# Reading a nanobody interface on the HicA toxin

The starting design is a nanobody (VHH) of 121 residues, set against HicA, the toxin of a toxin-antitoxin pair from Paenibacillus. Its CDR loops lie over a helical stretch of the target, while its framework leans on neighbouring strands. All structures here are predictions, and every outcome is computed from them rather than measured.

Target sequence: MSKQMSEHEAFELEKLDIERLVEQGYRICSVREHLEGAHVTWAHPDFPGENVEQHVGTASGRKWFSHILIRQLQEQRSA

Starting nanobody: QVQLVESGGGLVQAGGSLRLSCAASGFTLSTANTHWYRQAPGKEREWVAAISSRGGSTHYADSVKGRFTISRDNAKNTVYLQMNSLKPEDTAVYYCNVIATLSGGRIRGYWGQGTQVTVSS

In silico complex, binder last:
Amino acid sequence: MSKQMSEHEAFELEKLDIERLVEQGYRICSVREHLEGAHVTWAHPDFPGENVEQHVGTASGRKWFSHILIRQLQEQRSA
Amino acid sequence: QVQLVESGGGLVQAGGSLRLSCAASGFTLSTANTHWYRQAPGKEREWVAAISSRGGSTHYADSVKGRFTISRDNAKNTVYLQMNSLKPEDTAVYYCNVIATLSGGRIRGYWGQGTQVTVSS
């Protein structure tokens, strides 16, 4: 019970940051997998050198940024 | 200007305790999620703990659960990492990090300079 609540809260924290970064025009530029989760690096084309590093530790959070990454790659192919 | 300053590191024997602080200026910590990371020599930076912006819910890496506690003092605009039962494997530079929304709406990532924790056996 409490463990499931903690996982949901961790996901909501991850989701909020991901959505804010996407809304502001950041793009995922690298993902590095670890035992404790994923380390995601976000870059903004207008702010070179100001990358944002994010920990995504939940399975739901990993699914969330993976959907964004797939969409990002599809957009690059169309351009 | 947003700044994060870590403090409270030092040399401690295994089994000991330290309390790290992350003091912010130019930014209100309660408006963002705050993270602690650490980096040991020759290793990649790894995530340690987080405290949410709203209700202050806390989350920890498995390697530190039960030993470390993250907390926030809004009046002092400071996030803490209480580290108990320290092990030599905890030796690292510890950093705090936020993803902040600035006035004008722009989002930026901020890191402190880091504070060294050394745990001797």

Numbering runs sequentially along each chain, not by an antibody scheme. In the binder's CDR3, Ile99 rests on target Val52, Ile107 nestles among target Arg20, Leu21 and Gln24, and Arg106 and Arg108 form salt bridges with target Glu50. Binder Asn33 and His59 touch target Leu13 and Ala10, respectively, while framework Tyr37 and Trp47 meet target His55.

Each round mutates the best binder so far, called the reference, and is compared with it.

## 1. What do p.Ile99Ser and p.Arg108Lys do together?

The predicted effect is strongly negative. In the reference, these CDR3 residues cover target Val52 and pair with target Glu50. Serine offers little nonpolar surface, and lysine keeps the charge but has fewer hydrogen-bond donors. The variant cannot be placed reliably, and either mutation could be responsible.

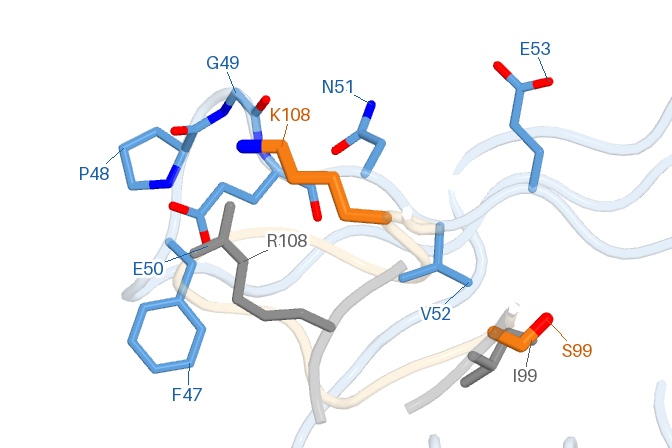
Mutations p.Ile99Ser and p.Arg108Lys overlaid on the reference pose near target Glu50 and Val52, with old side chains gray, new ones orange and target residues blue. Each close-up shows one of several predicted models, with close polar atoms joined by dashes; the text counts only contacts that most of the models share.

## 2. How does p.Asn33Ala fare with p.Gly109Arg?

This pair scores far below the reference. Asn33 in CDR1 lies against target Leu13, and Gly109 in CDR3 only grazes target Val52. Alanine may give up useful contact, or arginine may crowd the loop, but the new pose is too uncertain to tell.

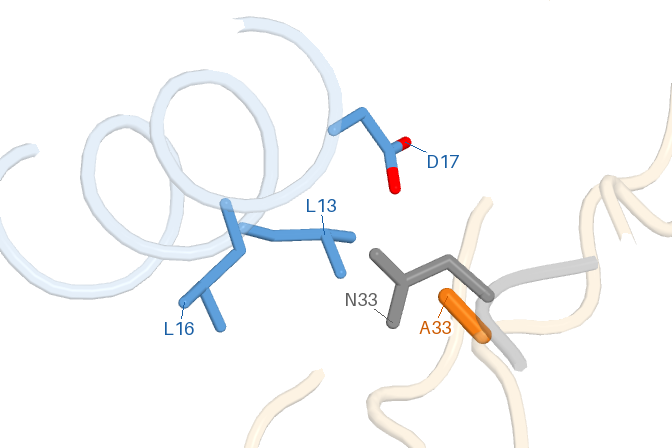
Mutation p.Asn33Ala beside target Leu13, Leu16 and Asp17.

## 3. What follows from p.Ser57Leu with p.Arg108Trp?

The combination is predicted to bind worse. Ser57 in CDR2 has only a glancing contact with target Glu9, whereas Arg108 has a salt bridge to target Glu50 that tryptophan cannot form. No dependable pose emerges, and the two effects cannot be separated.

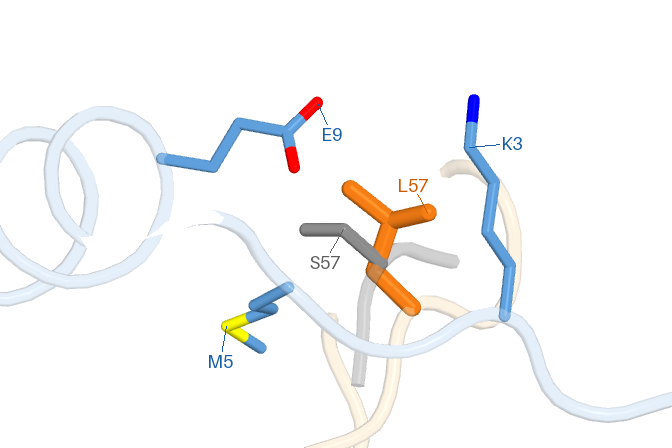
Mutation p.Ser57Leu near target Lys3, Met5 and Glu9.

## 4. What happens with p.Ile107Leu?

The mutation is predicted to be harmful. Ile107 fits against target Arg20, Leu21 and Gln24, and its backbone hydrogen-bonds to target Tyr26. Leucine is the same size but branches farther from the backbone. Its placement is uncertain, though the result suggests that shape matters here as well as hydrophobicity.

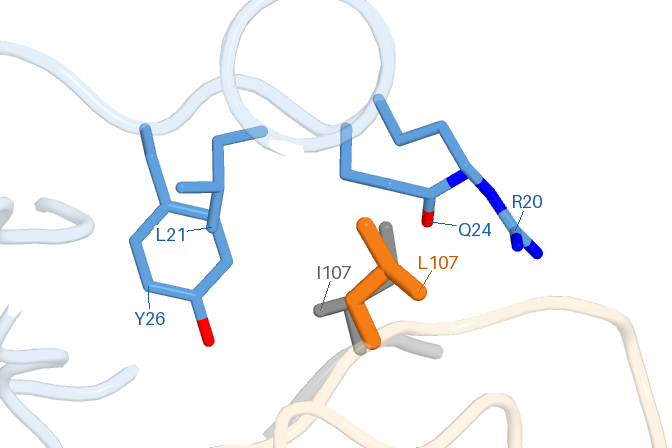
Mutation p.Ile107Leu among target Arg20, Leu21, Gln24 and Tyr26.

## 5. How does p.Ile99Lys compare?

It scores below the reference, without a trustworthy pose. Isoleucine gives target Val52 a compact nonpolar partner. Lysine is flexible and charged, and partly burying that charge may be costly.

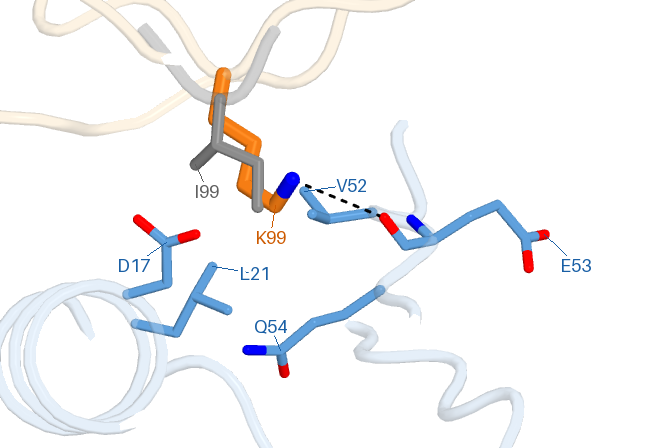
Mutation p.Ile99Lys near target Asp17, Leu21 and Val52.

## 6. What does p.Arg108Val do?

Its predicted effect is negative. Valine is short and neutral, so it cannot replace arginine's salt bridge to target Glu50. That loss is a plausible cause, although the modelled complex is too doubtful to confirm it.

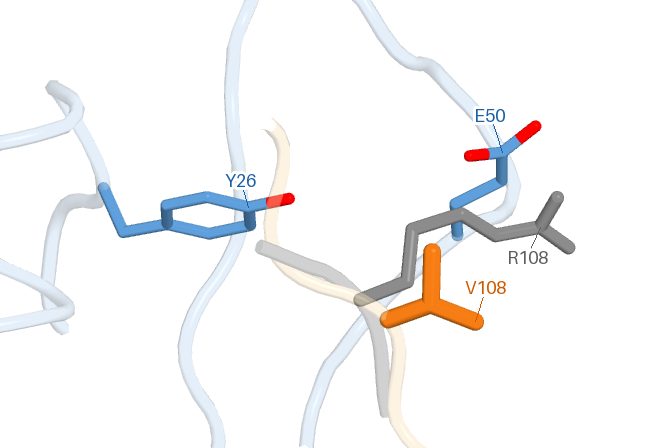
Mutation p.Arg108Val beside target Tyr26 and Glu50.

## 7. What comes of p.Gly105Phe with p.Arg106His?

Together they are predicted to be harmful. In CDR3, the backbone of Gly105 hydrogen-bonds to target Gln24, while Arg106 lies against target Phe47 and pairs with Glu50. Phenylalanine restricts the backbone more than glycine does, and histidine is shorter than arginine and mostly neutral. The pose becomes uncertain, and either change might explain it.

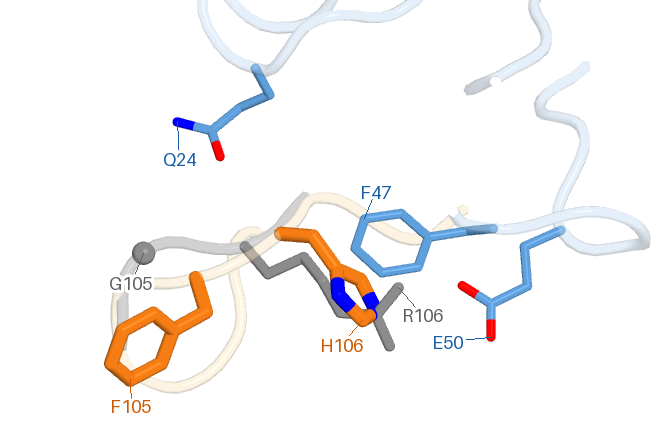
Mutations p.Gly105Phe and p.Arg106His near target Gln24, Phe47 and Glu50.

## 8. Where do p.Thr101Arg and p.Gly109Leu lead?

The variant is predicted to bind much worse. Thr101 in CDR3 hydrogen-bonds to target Arg20, so arginine there could bring like charges together. Leucine adds bulk where Gly109 just brushes target Val52. With no reliable placement, both explanations remain open.

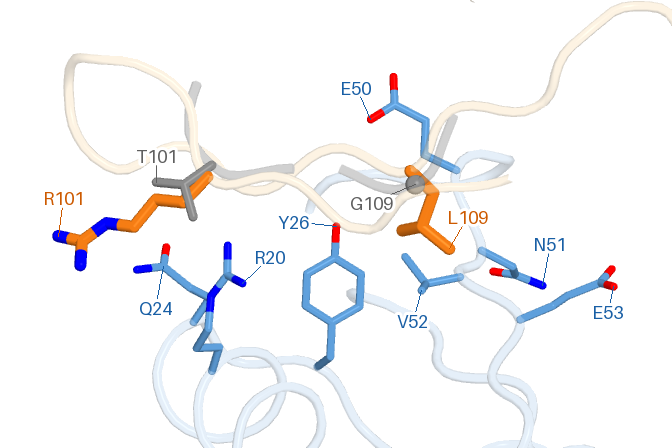
Mutations p.Thr101Arg and p.Gly109Leu overlaid on the reference pose near target Arg20 and Val52.

## 9. How do p.Ser57Ala and p.Ile107His fare?

Their predicted effect is strongly negative, and the pose is unresolved. Alanine removes a hydroxyl at the edge of target Glu9. Histidine puts a polar ring where isoleucine meets target Arg20, Leu21 and Gln24. The latter looks more disruptive, but this round does not isolate it.

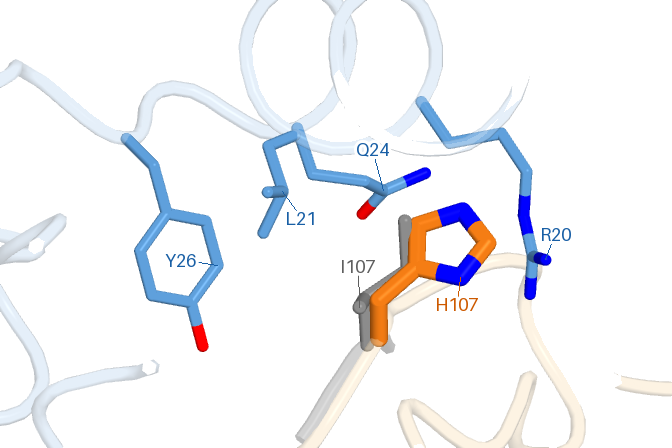
Mutation p.Ile107His overlaid on the reference pose among target Arg20, Leu21, Gln24 and Tyr26.

## 10. What is the effect of p.Ile99Arg?

It scores far below the reference and yields no credible pose. A long, charged side chain replaces the isoleucine on target Val52. As with lysine, the likely difficulty is fitting a charge into a spot suited to nonpolar contact.

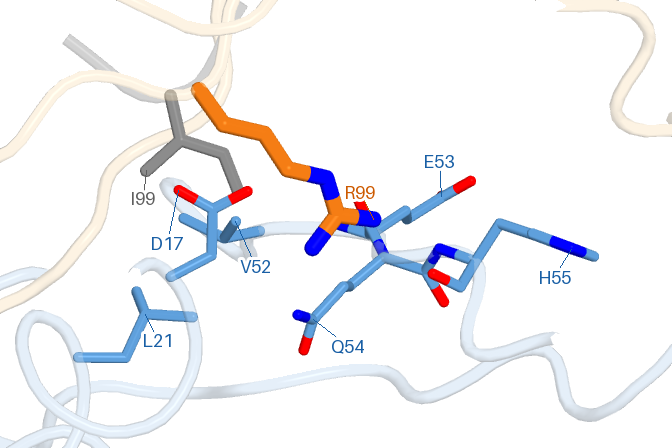
Mutation p.Ile99Arg overlaid on the reference pose near target Asp17, Leu21 and Val52.

## 11. What about p.Ile99Met?

This variant is predicted to bind worse. Methionine is nonpolar, but it is unbranched and more flexible than the isoleucine touching target Val52. Its new contacts cannot be read with confidence; the outcome suggests that hydrophobicity alone is insufficient.

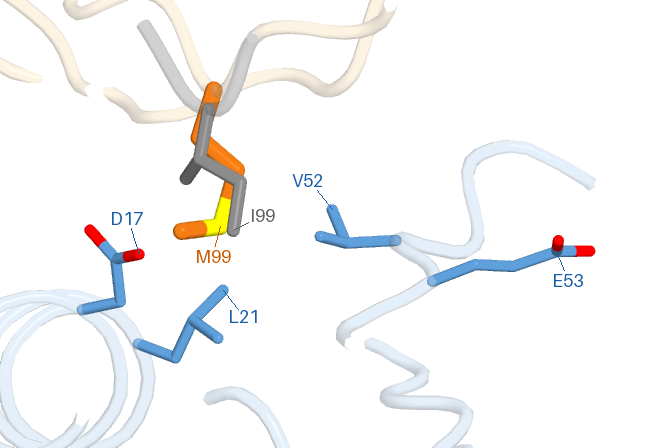
Mutation p.Ile99Met near target Asp17, Leu21 and Val52.

## 12. How does p.Arg108Leu score?

It scores below the reference, with its placement in doubt. Leucine reaches farther than valine but likewise has no charge to offer target Glu50. Both single mutations therefore point toward the value of arginine's salt bridge.

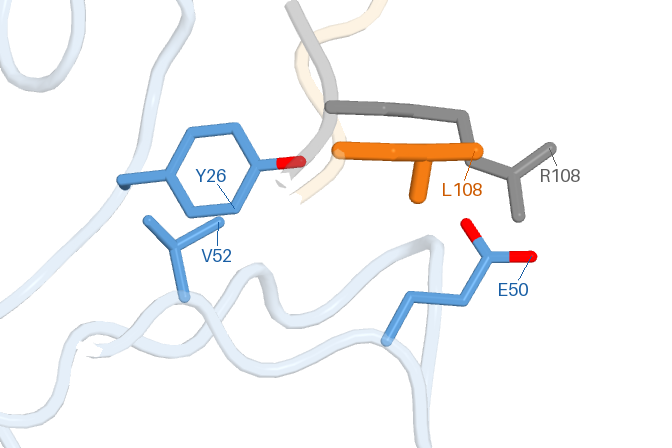
Mutation p.Arg108Leu near target Tyr26, Glu50 and Val52.

## 13. What does p.Ile107Phe bring?

The mutation is predicted to be very harmful. A broad, rigid ring replaces the isoleucine lodged against target Arg20, Leu21 and Gln24, and no convincing pose results. Taken with leucine, this suggests a closely fitted site. The starting design is still the reference.

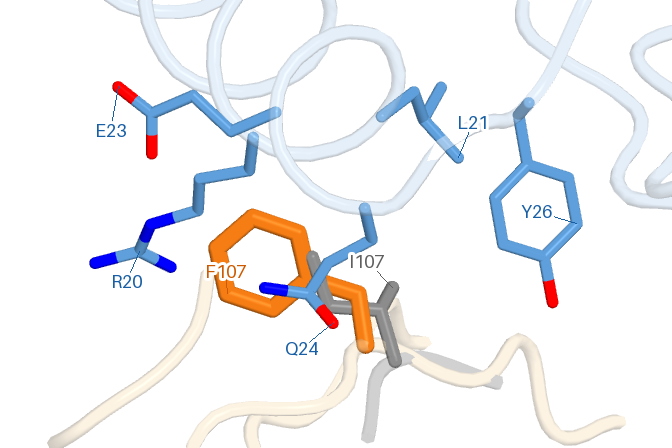
Mutation p.Ile107Phe among target Arg20, Leu21, Gln24 and Tyr26.

## 14. What happens with p.Ser57Arg?

The predicted effect is positive. Where serine only skims target Glu9, arginine forms a salt bridge with it and also lies against target Met5. Next door, binder Thr58 gains backbone-to-backbone hydrogen bonds with target Lys3 and Met5. Arginine's reach and charge probably help engage the target's N-terminal segment. This variant becomes the reference.

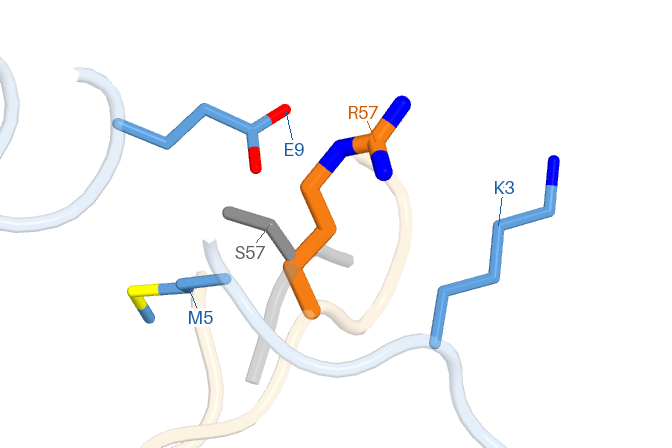
Mutation p.Ser57Arg beside target Lys3, Met5 and Glu9.

## 15. How does p.Ile99Leu fare?

It is predicted to be helpful. Leucine keeps the contact with target Val52 and extends to target Asp17 and Leu21, while binder Ile107 regains the contact with Leu21 seen at the start. Branching farther from the backbone seems to let leucine span the gap between helix and strand, without the charge of lysine and arginine or the flexibility of methionine. The reference now carries Arg57 and Leu99.

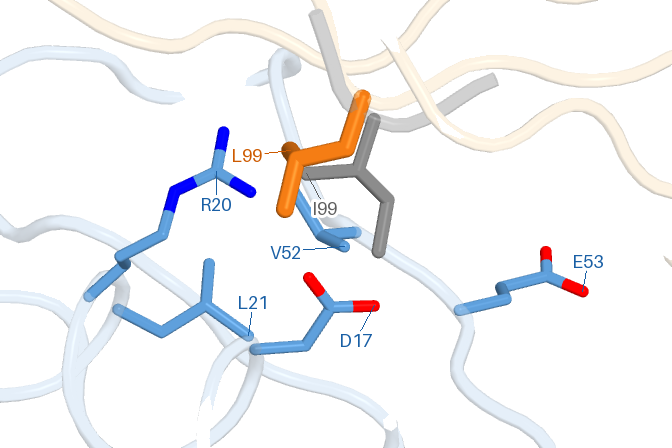
Mutation p.Ile99Leu among target Asp17, Arg20, Leu21 and Val52.

## 16. What does p.Thr58Gln do?

The variant scores below the reference and is set aside. This CDR2 position makes backbone hydrogen bonds with target Lys3 and Met5 whether it holds threonine or glutamine. The contacts do not explain the decline.

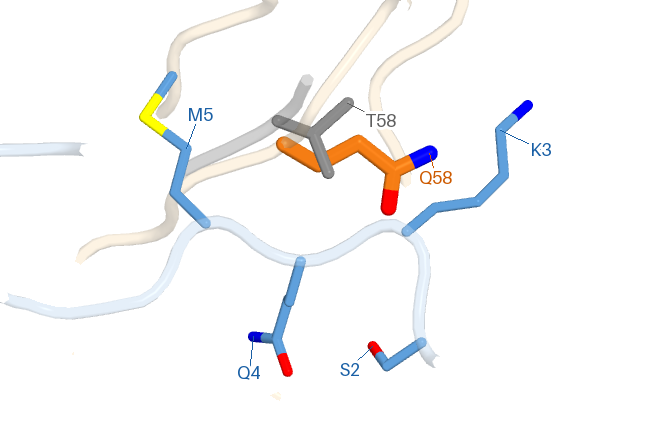
Mutation p.Thr58Gln alongside target Lys3, Gln4 and Met5.

## 17. What follows from p.Gly55Asp with p.Arg57Ser?

The pair is predicted to bind much better. In CDR2, Gly55 has no persistent target contact, and its replacement sits near target Glu9, a like charge. Restoring Ser57 gives up arginine's salt bridge to Glu9 and its contacts with target Lys3 and Met5, though serine still rests on Glu9.

Elsewhere, binder Asn33 settles against target Leu13 and gains hydrogen bonds to that residue's backbone and to target Asp17. Binder Glu44 loses its packing against target Arg32, binder Arg45 its salt bridge to target Glu53, and binder Thr58 its backbone bond to target Lys3.

The local changes do not explain the gain. A shift that seats CDR1 better might, but neither mutation can be credited alone. The new reference carries Asp55, Ser57 and Leu99.

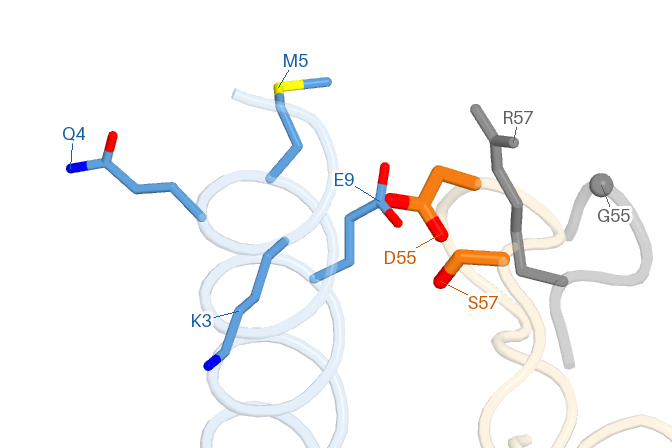
Mutations p.Gly55Asp and p.Arg57Ser near target Lys3, Met5 and Glu9.

## 18. How do p.Ser52Thr and p.Ile107Val compare?

They score far below the reference, and the pose is no longer dependable. Ser52 in CDR2 touches target Leu13, where threonine adds a methyl group. Ile107 now contacts target Arg20, Leu21, Gln24 and Tyr26, with a backbone hydrogen bond to Gln24, and valine is a carbon smaller. Crowding at one site or a gap at the other could account for the result.

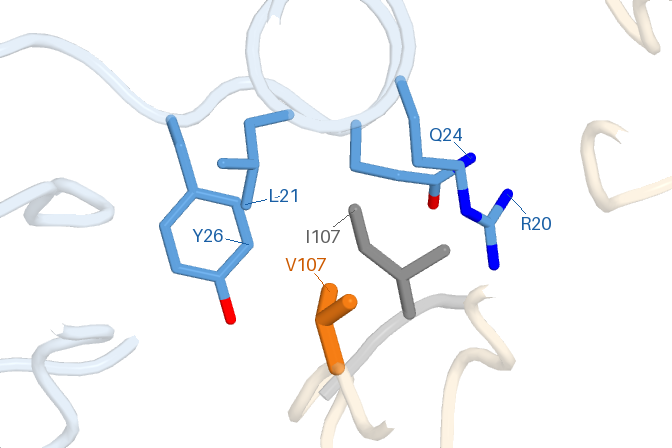
Mutation p.Ile107Val among target Arg20, Leu21, Gln24 and Tyr26.

## 19. What is the effect of p.Thr101Ser?

The predicted effect is negative. Threonine hydrogen-bonds to target Arg20, whereas serine makes only faint contact despite keeping a hydroxyl. Binder Leu99 also loses contact with target Arg20 and Leu21, and binder Gly105 loses its backbone bond to target Gln24. Threonine's methyl group may orient the hydroxyl and steady the loop. The reference is unchanged.

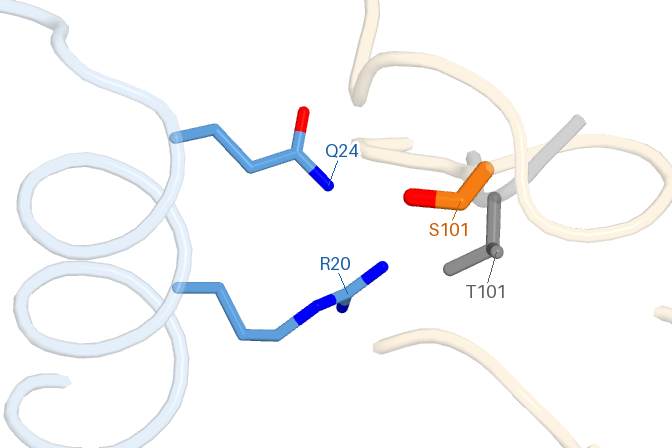
Mutation p.Thr101Ser near target Arg20 and Gln24.

## The resulting design and what the target favors

The best design overall comes from round 17. It differs from the start by p.Gly55Asp and p.Ile99Leu, is predicted to bind much better, and has a confidently modelled interface.

Final nanobody: QVQLVESGGGLVQAGGSLRLSCAASGFTLSTANTHWYRQAPGKEREWVAAISSRDGSTHYADSVKGRFTISRDNAKNTVYLQMNSLKPEDTAVYYCNVLATLSGGRIRGYWGQGTQVTVSS

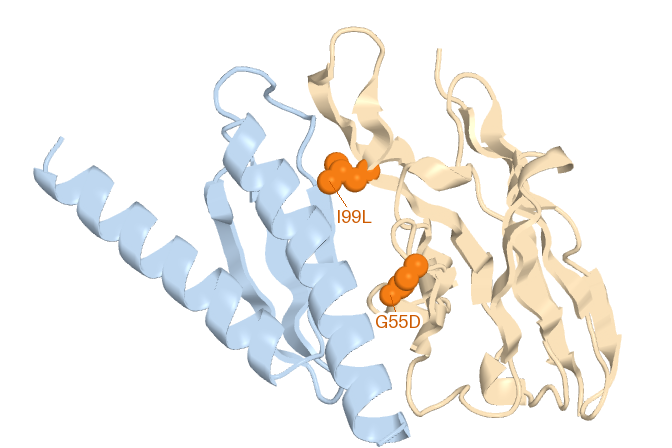
The final complex, with the target pale blue, the binder pale orange and side chains that differ from the start as orange spheres.

The predictions favor a CDR3 with precisely shaped aliphatic side chains. Binder position 99 does best with leucine, spanning target Asp17, Arg20, Leu21 and Val52. Position 107 prefers isoleucine, against target Arg20, Leu21, Gln24 and Tyr26. The same swap from isoleucine to leucine thus has opposite predicted effects at the two sites.

Around this core, the predictions favor Thr101 for its hydrogen bond to target Arg20 and Arg108 for its salt bridge to target Glu50. Binder Arg106 shares that acidic partner, Gly105 bonds to target Gln24, and Asn33 engages target Leu13 and Asp17, although these three are changed only in pairs. The framework contacts of Tyr37 and Trp47 with target His55, and of Trp111 with target Glu53, persist but go untested.

Near target Glu9, the preference is less simple. Arg57 is predicted to help, yet Asp55 with Ser57 scores much higher, so a nearby salt bridge is a poor guide without the rest of the interface.

The predictions argue against positive charge or methionine at binder position 99, leucine or a bulky ring at 107, nonpolar replacements at 108, serine at 101 and glutamine at 58.